# Tuning an antibody against a cupin domain protein

The starting design is an antibody Fv, modelled with its heavy chain (HC) and light chain (LC) loops around a short helix and neighbouring loops of a cupin domain protein from Peptococcaceae. Every structure and binding effect here comes from computation, with nothing measured.

Target: MIRLIRYIDDIPPAIKSEARTSRLVLSGSDVRCTVLVTDLGANGGRNSLHGHTVDEIIHIVTGKGYAKVGNETVNIKDGSVLYVKANVIHQQVNEASEPMRMFCVFVPSLSDSELATIFTTHHENEGGNK

Starting design: VH: QVQLVQSGAEVKKPGSSVKVSCKASGYTFFISAHHWVRQAPGQGLEWMGVIIPLNFYIDYNQRFKGRVTITADESTSTAYMELSSLRSEDTAVYYCARGDLKRDIIDYWGQGTLVTVSS VL: DIVMTQTPLSLSVTPGQPASISCRSSRSIQLYFGFTLLHWYLQKPGQSPQLLIYKVSNRFIGVPDRFSGSGSGTDFTLKISRVEAEDVGVYYCSQQYLLRVTFGQGTKLEIK

Predicted complex (target, then binder):
């Protein structure tokens, strides 16, 4: 049974490093979206450049920095909301001295393969989430 | 129509390298997973690794660590697998295969490339 | 490391009769959404592998309904209700875990 009320910090991270902590908040075959909460470390914490086969909505709960979305770079701060369409390469970078918290909604739900690419260590040809 | 066309058979000497290509058509190369699997004569299937261009993801079977390199060229819709320091036991048919990220399946395979390693 | 063990390794069947192939995983793998990424492939003589069954029990497009898959935990089964001559080849189970793939050793199906 899905609980109606959750506290994000009680959810064990699926991945945790100095640069990035990500929590799988909402998933399952009985829901139509995936929800992640990702914290980017202070002073340059970042996601790798990446994309997803579904749309993503990103709410910057706290933080300051920039996002690359396709060919554009935009400043982001507390309260920013990004809409990233399927297959668009993007990245967020935290420039603040405190962690950046991102509330991420994927519509429709991500597959297990795509969740694996988010929550596992992988080899990259460029600097990113390591 | 999904199609994966691999480069032709090769004969190699021990200690050399081989690079097999896999040209994809009929689907979007960038958003797919590109797997490599080999099959030694009379043997079963052995997964070698995967590349996913959309999220810059690469992973390898640890049995090949240090000897296999998988790359992708989106401009030509071509995946490559290079195996170095070849040994006679690397004689096999090498397959590329498409992974559908949305359905979590490997659904279409190339025709295979025979690599023969002999002195 | 996950090991996938198939039984039997070889199978001779009279046309029209049923066939059953077992696949056992060395350990149960629980994925992010609870799906089991256990698949079955057929490699016909001289051909590349082709997908038959995905996620335990789902038939891939164009696969006849005489093929069915079942199982849970560590034990999975592929059944052919009525074997036909075109079913000859080697059957492989596979498991995908965090995008890494492990195959069973294969089961050769022949017509008696």
């Amino acid at each position: 049974m899905i609980r109606l009320i959750r506290y994000i910090d009680d959810i064990p991270p699926a991945i945790k490093s100095e640069a990035r902590t990500s929590r799988l908040v909402l998933s399952g075959s009985d829901v139509r979206c995936t929800v992640l909460v990702t914290d980017l470390g202070a002073n340059g914490g970042r996601n790798s450049l990446h994309g997803h086969t579904v749309d993503e909505i990103i709410h910057i709960v706290t933080g300051k920095g920039y996002a690359k979305v396709g060919n554009e770079t935009v400043n982001i701060k507390d309260g920013s909301v990004l809409y990233v369409k399927a297959n668009v390469i993007h990245q967020q970078v935290n420039e603040a001295s405190e962690p950046m918290r991102m509330f991420c909604v994927f519509v429709p739900s991500l597959s297990d393969s795509e969740l694996a690419t988010i929550f596992t260590t992988h080899h990259e040809n460029e600097g990113g989430n390591k | 129509q999904v199609q994966l066309v691999q480069s032709g058979a090769e004969v190699k000497k021990p200690g050399s390298s081989v690079k097999v290509s896999c040209k994809a058509s009929g689907y979007t190369f960038f958003i797919s997973a590109h797997h490599w699997v080999r099959q030694a004569p009379g043997q079963g299937l052995e997964w070698m690794g995967v590349i996913i261009p959309l999220n810059f993801y690469i992973d390898y079977n640890q049995r090949f660590k240090g000897r296999v390199t998988i790359t992708a060229d989106e401009s030509t819709s071509t995946a490559y697998m290079e195996l170095s320091s070849l040994r006679s036991e690397d004689t096999a048919v090498y397959y590329c295969a498409r992974g559908d990220l949305k359905r979590d399946i490997i659904d279409y395979w190339g025709q295979g490339t025979l690599v023969t390693v002999s002195s | 490391d996950i090991v996938m063990t198939q039984t039997p390794l070889s199978l001779s069947v009279t046309p029209g009769q049923p066939a059953s192939i077992s696949c056992r995983s060395s350990r149960s793998i629980q994925l992010y959404f609870g799906f089991t990424l256990l698949h079955w492939y057929l490699q016909k003589p001289g051909q590349s592998p082709q997908l038959l069954i995905y996620k335990v029990s789902n038939r891939f497009i164009g696969v006849p309904d005489r093929f069915s898959g079942s199982g849970s935990g560590t034990d999975f089964t592929l059944k052919i209700s009525r074997v036909e001559a075109e079913d000859v080849g080697v059957y492989y189970c596979s498991q995908q875990y965090l995008l890494r793939v492990t195959f069973g050793q294969g089961t050769k199906l022949e017509i008696k």

Numbering runs sequentially along each chain. Binder residues carry HC or LC, and unmarked residues are the target's.

The helix begins at Asp112, where HC Asp104 hydrogen-bonds to Ser111, Ser113 and nearby backbone. LC CDR1 lies against Leu115, Phe119 and the Ser27–Ser29 loop, while LC CDR3 meets Ser113 and Ala116. HC CDR1 and CDR2 cover Leu49–Thr53, Asn87 and Ile89.

## 1. HC p.Lys102Ser and LC p.Leu37Asn

HC Lys102 rests against Thr53, and LC Leu37 grazes Asp112. The mutant is predicted to perform worse than the starting design.

HC Ser102 only brushes Ser111, and LC Asn37 stays marginal. Serine may be too short to cover Thr53, though either replacement could be responsible.

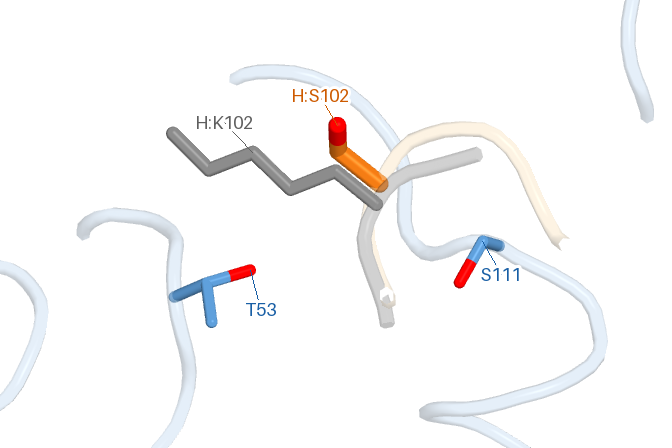
HC p.Lys102Ser near Thr53 and Ser111, with the old side chain gray, the new one orange and target residues blue. Throughout, dashed lines are the polar contacts of just the one model drawn; some don't hold up in repeat predictions, and the text doesn't count them.

## 2. HC p.Leu101Tyr and LC p.Phe35Ile

HC Leu101 sits against Thr53 and Glu114, its backbone bonded to Ser111, while LC Phe35 touches Ser29. Summary for this pair: a large predicted setback.

The model cannot place the antibody reliably, leaving no contacts to interpret. A rigid ring may crowd the leucine's space.

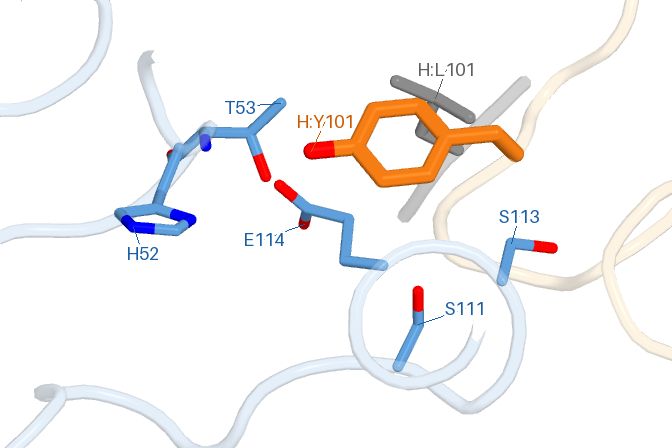
HC p.Leu101Tyr, overlaid on the earlier pose, near Thr53, Ser111 and Glu114.

## 3. HC p.Phe56Val and HC p.Leu101His

HC Phe56 contacts Leu49, Ile89 and Glu126, and HC Leu101 spans Thr53 and Glu114. Here's the takeaway: predicted binding deteriorates sharply.

Again, no dependable pose emerges. Both this mutant and the previous one put a ring at HC 101, making that a suspect.

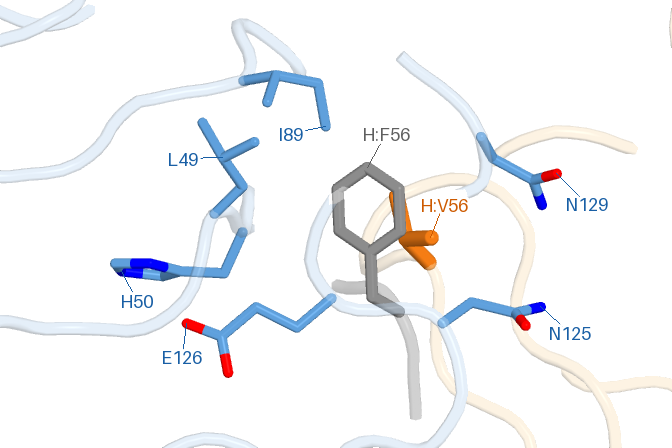
HC p.Phe56Val near Leu49, Ile89 and Glu126.

## 4. HC p.Phe56Val and HC p.Tyr57Arg

The same HC Phe56 replacement now accompanies one at HC Tyr57, which touches Thr117 and His122 and hydrogen-bonds to Thr120. The mutant is predicted to perform on par with the best design so far.

HC Val56 keeps Leu49 and meets His50, while HC Arg57 adds bonds to the Thr117 and Thr120 backbones. Unless arginine is compensating, valine is tolerable, which points toward histidine as the trouble in mutant 3.

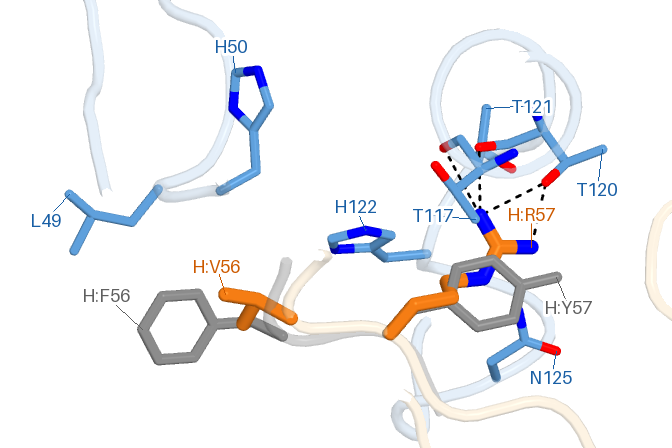
HC p.Phe56Val and p.Tyr57Arg near Leu49, His50, Thr117 and Thr120.

## 5. HC p.Asn55Ser and LC p.Tyr32Phe

HC Asn55 touches His50 and hydrogen-bonds to Thr117, while LC Tyr32 lies against Leu115 and Phe119. Summary for these replacements: a predicted improvement, so both are carried forward.

HC Ser55 touches Thr117 without the bond, and LC Phe32 also reaches Leu24. Dropping a hydroxyl may suit that greasy patch, but neither replacement is tested alone.

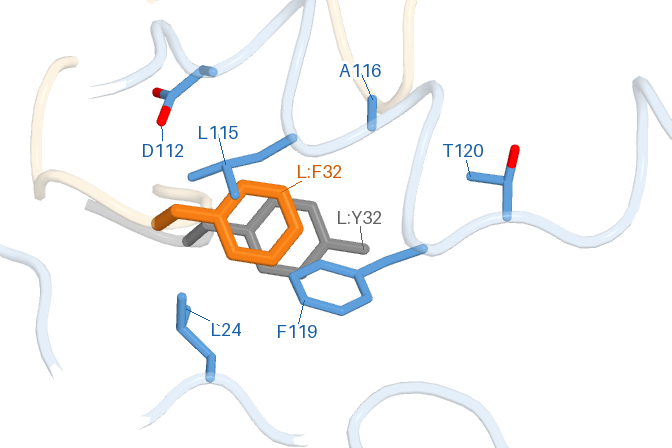
LC p.Tyr32Phe near Leu24, Leu115 and Phe119.

## 6. HC p.Tyr57Phe and HC p.Asp59Gln

HC Tyr57 now touches only Thr117, and HC Asp59 has no consistent partner. The takeaway: predicted binding holds steady, and the best design so far stays.

HC Phe57 spreads across Ala116, Thr117, Thr120 and Asn125, while HC Gln59 skims Thr120 and Glu124. The tyrosine hydroxyl looks dispensable.

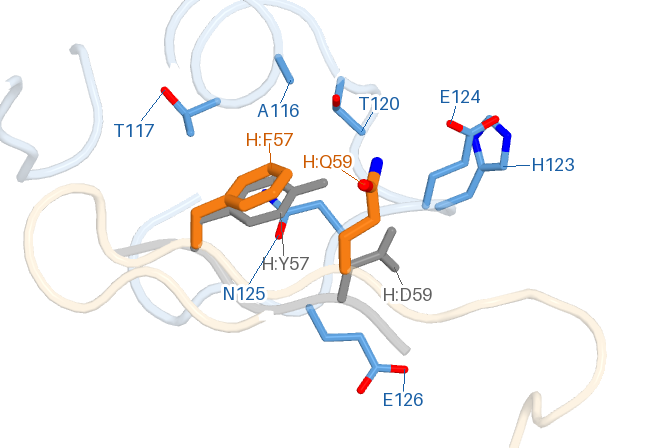
HC p.Tyr57Phe and p.Asp59Gln near Thr117, Thr120 and Glu124.

## 7. HC p.Tyr57Leu and HC p.Leu101Thr

HC Tyr57 leans on Thr117, and HC Leu101 on Thr53 and Glu114. Against the target, this mutant is expected to do worse than the best design so far.

HC Leu57 meets Thr117 and Thr120. HC Thr101 keeps the backbone bond to Ser111 but trades leucine's other partners for Ser113, suggesting it may be too short.

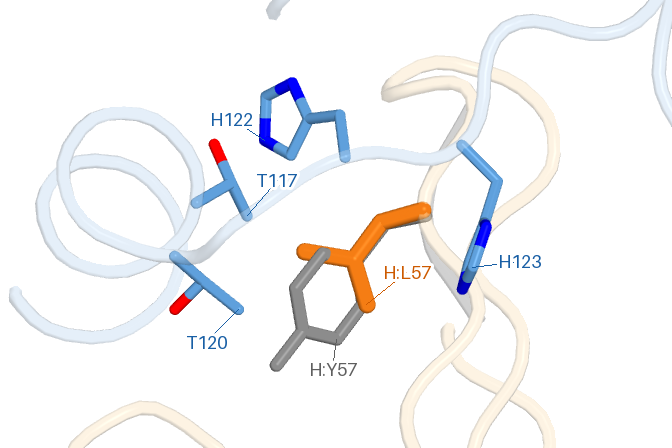
HC p.Tyr57Leu near Thr117 and Thr120.

## 8. HC p.Leu101Ile and HC p.Asp104Thr

HC Leu101 touches Thr53 and Glu114, while HC Asp104 bonds to Ser111, Ser113 and the Asp112 and Ser113 backbones. In summary: a major computed setback.

HC Ile101 retains leucine's contacts. HC Thr104 still bonds to Ser113 but no longer to Ser111 or Asp112, and LC Gln96 loses its Ser113 bond. Exposed backbone NH groups at the start of a helix welcome a carboxylate, so losing one may outweigh any relief from repulsion by Asp112.

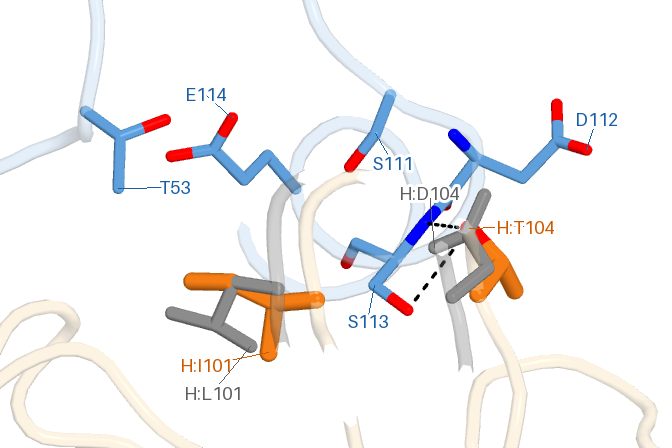
HC p.Leu101Ile and p.Asp104Thr near Thr53 and Ser111–Glu114.

## 9. HC p.Ser55Asn and LC p.Gln96Pro

HC Ser55 touches Thr117, and LC Gln96 hydrogen-bonds to Ser113. The takeaway here: modelled binding deteriorates greatly.

HC Asn55 recovers its Thr117 bond, while LC Pro96 makes no lasting contact. Since the starting design accommodates that asparagine, proline is the likelier culprit, removing a bond and perhaps distorting the loop.

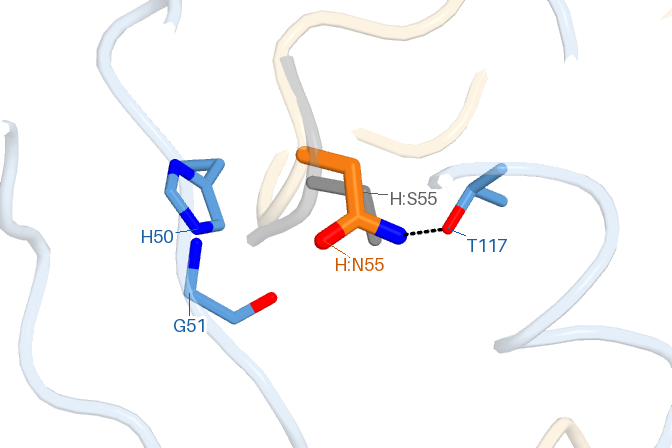
HC p.Ser55Asn near His50, Gly51 and Thr117.

## 10. HC p.Leu101Met and LC p.Phe33His

HC Leu101 contacts Thr53 and Glu114, while LC Phe33 nestles among Ser27, Gly28, Leu110–Asp112 and Leu115. The mutant is predicted to match the best design so far and is not kept.

HC Met101 touches Ser113 and Glu114, and its flexibility may help it fit. LC His33 adds bonds to the Gly28 and Leu110 backbones, suggesting room for polar groups.

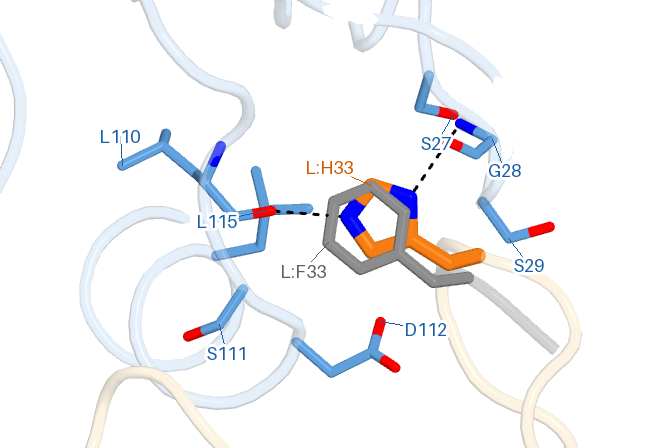
LC p.Phe33His near Ser27, Gly28, Leu110 and Asp112.

## 11. HC p.Leu54Phe and LC p.Leu31Asn

HC Leu54 covers Gly51–Thr53 and Asn87, with a backbone bond to Gly51, while LC Leu31 just reaches Asp112. Summary for the pair: a predicted setback.

HC Phe54 keeps the same partners, and LC Asn31 gains a bond to Asp112. The contacts do not explain the decline.

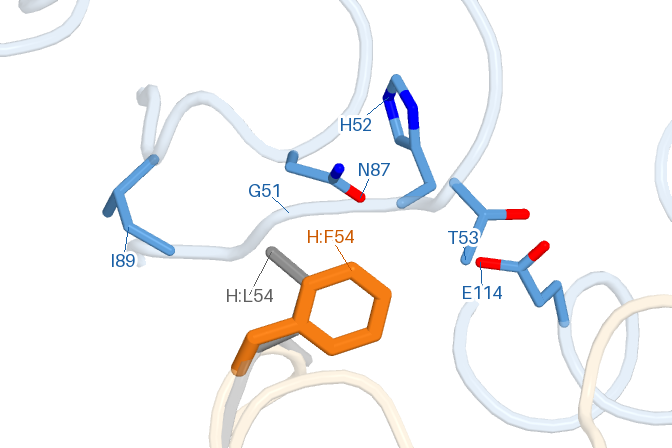
HC p.Leu54Phe near Gly51, His52, Thr53 and Asn87.

## 12. HC p.Ile31Asn and LC p.Phe33Gln

HC Ile31 rests on Asn87, and LC Phe33 sits between the Ser27 loop and Leu110–Leu115. Here's the takeaway: predicted binding improves, and both replacements join the best design so far.

HC Asn31 hydrogen-bonds to Asn87. LC Gln33 bonds to Thr34 and the Gly28 and Leu110 backbones, and its own backbone pairs with Ser29. Amides plausibly suit these polar surroundings, though the credit cannot be divided.

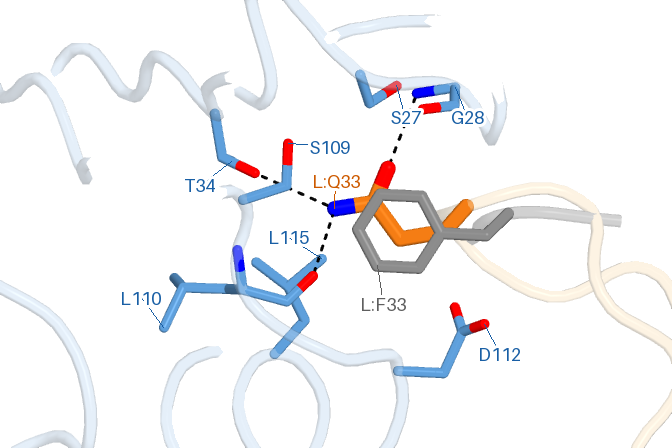
LC p.Phe33Gln near Gly28, Thr34, Leu110 and Asp112.

## 13. HC p.Asn31Arg and HC p.Tyr57Gly

HC Asn31 bonds to Asn87, and HC Tyr57 covers Thr117. The mutant is computed to perform worse than the best design so far.

HC Arg31 touches Asn87 without bonding, HC Gly57 hardly reaches Thr117, and HC Asp104 loses its Ser111 bond. Any of these losses could contribute.

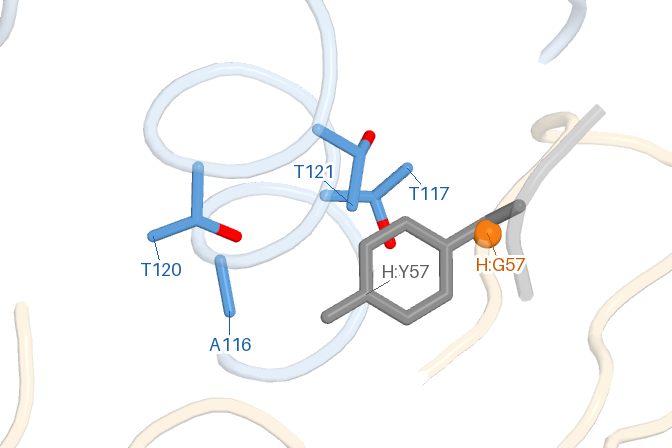
HC p.Tyr57Gly near Ala116, Thr117 and Thr120.

## 14. HC p.Phe30Val and HC p.Asp104Ile

HC Phe30 lies against Ile89, and HC Asp104 bonds across Ser111–Ser113. In summary: a severe predicted setback.

The resulting pose is too uncertain to read. Isoleucine's side chain cannot hydrogen-bond, which fits the explanation for mutant 8, although shrinking HC Phe30 may also matter.

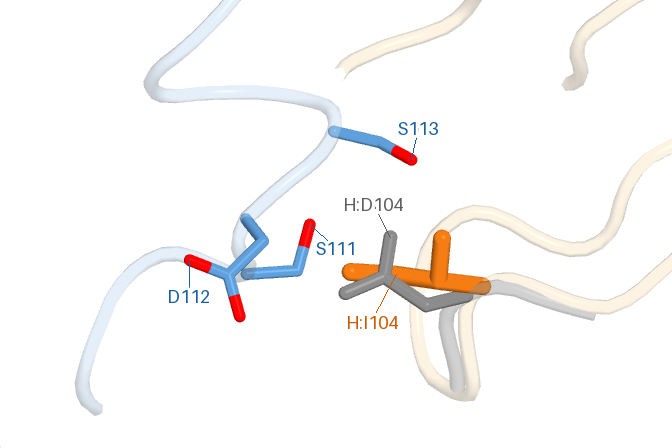
HC p.Asp104Ile, overlaid on the earlier pose, near Ser111, Asp112 and Ser113.

## 15. HC p.Asp104Arg and LC p.Leu99Tyr

HC Asp104 caps the helix beside Asp112, while LC Leu99 touches Ser113 and Ala116. The takeaway: expected binding deteriorates steeply.

No trustworthy placement results. Arginine might seem a natural partner for Asp112, but it is poorly suited to accepting hydrogen bonds from the helix. The bulkier LC Tyr99 could also interfere.

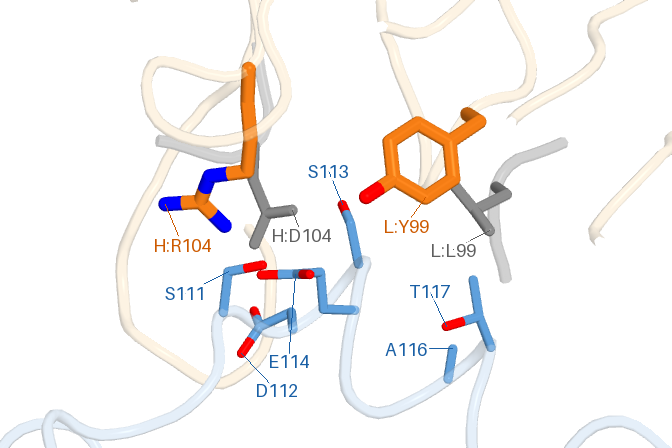
HC p.Asp104Arg and LC p.Leu99Tyr near Asp112, Ser113 and Ala116.

## 16. LC p.Phe32Tyr and LC p.Gln33Val

LC Phe32 contacts Leu24, Leu115, Ala116 and Phe119, while LC Gln33 bonds to Gly28, Ser29, Thr34, Leu110 and Asp112. The mutant is predicted to perform on par with the best design so far, which stays.

LC Tyr32 keeps the same contacts. LC Val33 loses the side-chain bonds but retains the backbone bonds to Ser29 and Asp112. Neither the missing hydroxyl nor the glutamine amide therefore seems essential.

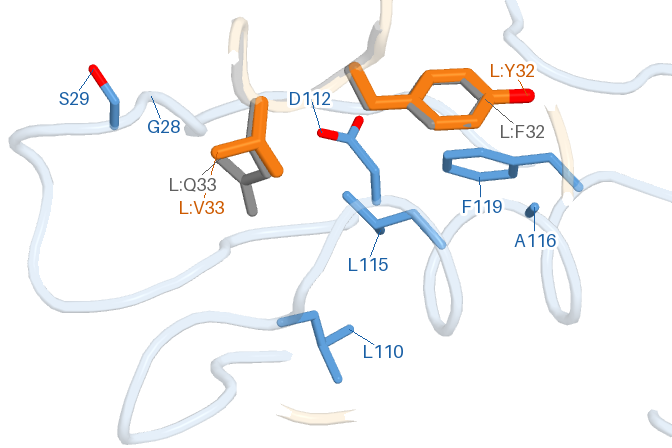
LC p.Phe32Tyr and p.Gln33Val near Ser29, Asp112, Leu115 and Phe119.

## What this target wants

The best design overall is mutant 12, carrying HC p.Ile31Asn, HC p.Asn55Ser, LC p.Tyr32Phe and LC p.Phe33Gln. It is predicted to bind far better than the starting design, with a confidently modelled interface.

Final design: VH: QVQLVQSGAEVKKPGSSVKVSCKASGYTFFNSAHHWVRQAPGQGLEWMGVIIPLSFYIDYNQRFKGRVTITADESTSTAYMELSSLRSEDTAVYYCARGDLKRDIIDYWGQGTLVTVSS VL: DIVMTQTPLSLSVTPGQPASISCRSSRSIQLFQGFTLLHWYLQKPGQSPQLLIYKVSNRFIGVPDRFSGSGSGTDFTLKISRVEAEDVGVYYCSQQYLLRVTFGQGTKLEIK

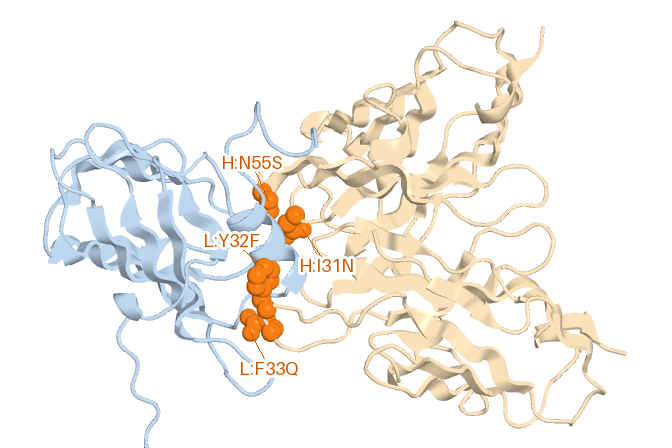
The final complex, with the target pale blue, the binder pale orange and the replaced side chains as orange spheres.

Because replacements come in pairs, each position's preference is an inference. The predictions favor aspartate at HC 104 and glutamine at LC 96, bonding to the start of the helix. Beside them, HC 101 suits leucine or flexible methionine, and LC 32 suits an aromatic ring against Leu24, Leu115 and Phe119.

They also favor asparagine at HC 31 facing Asn87, a small serine at HC 55, and the original HC Leu54 and Lys102 over Thr53. LC 33 accepts varied side chains, with glutamine in the best design, and HC 57 tolerates tyrosine, phenylalanine or arginine.

The predictions argue against replacing HC Asp104, putting proline at LC 96, or placing rings or beta-branched side chains at HC 101. Extra hydrogen bonds alone do not guarantee better predicted binding.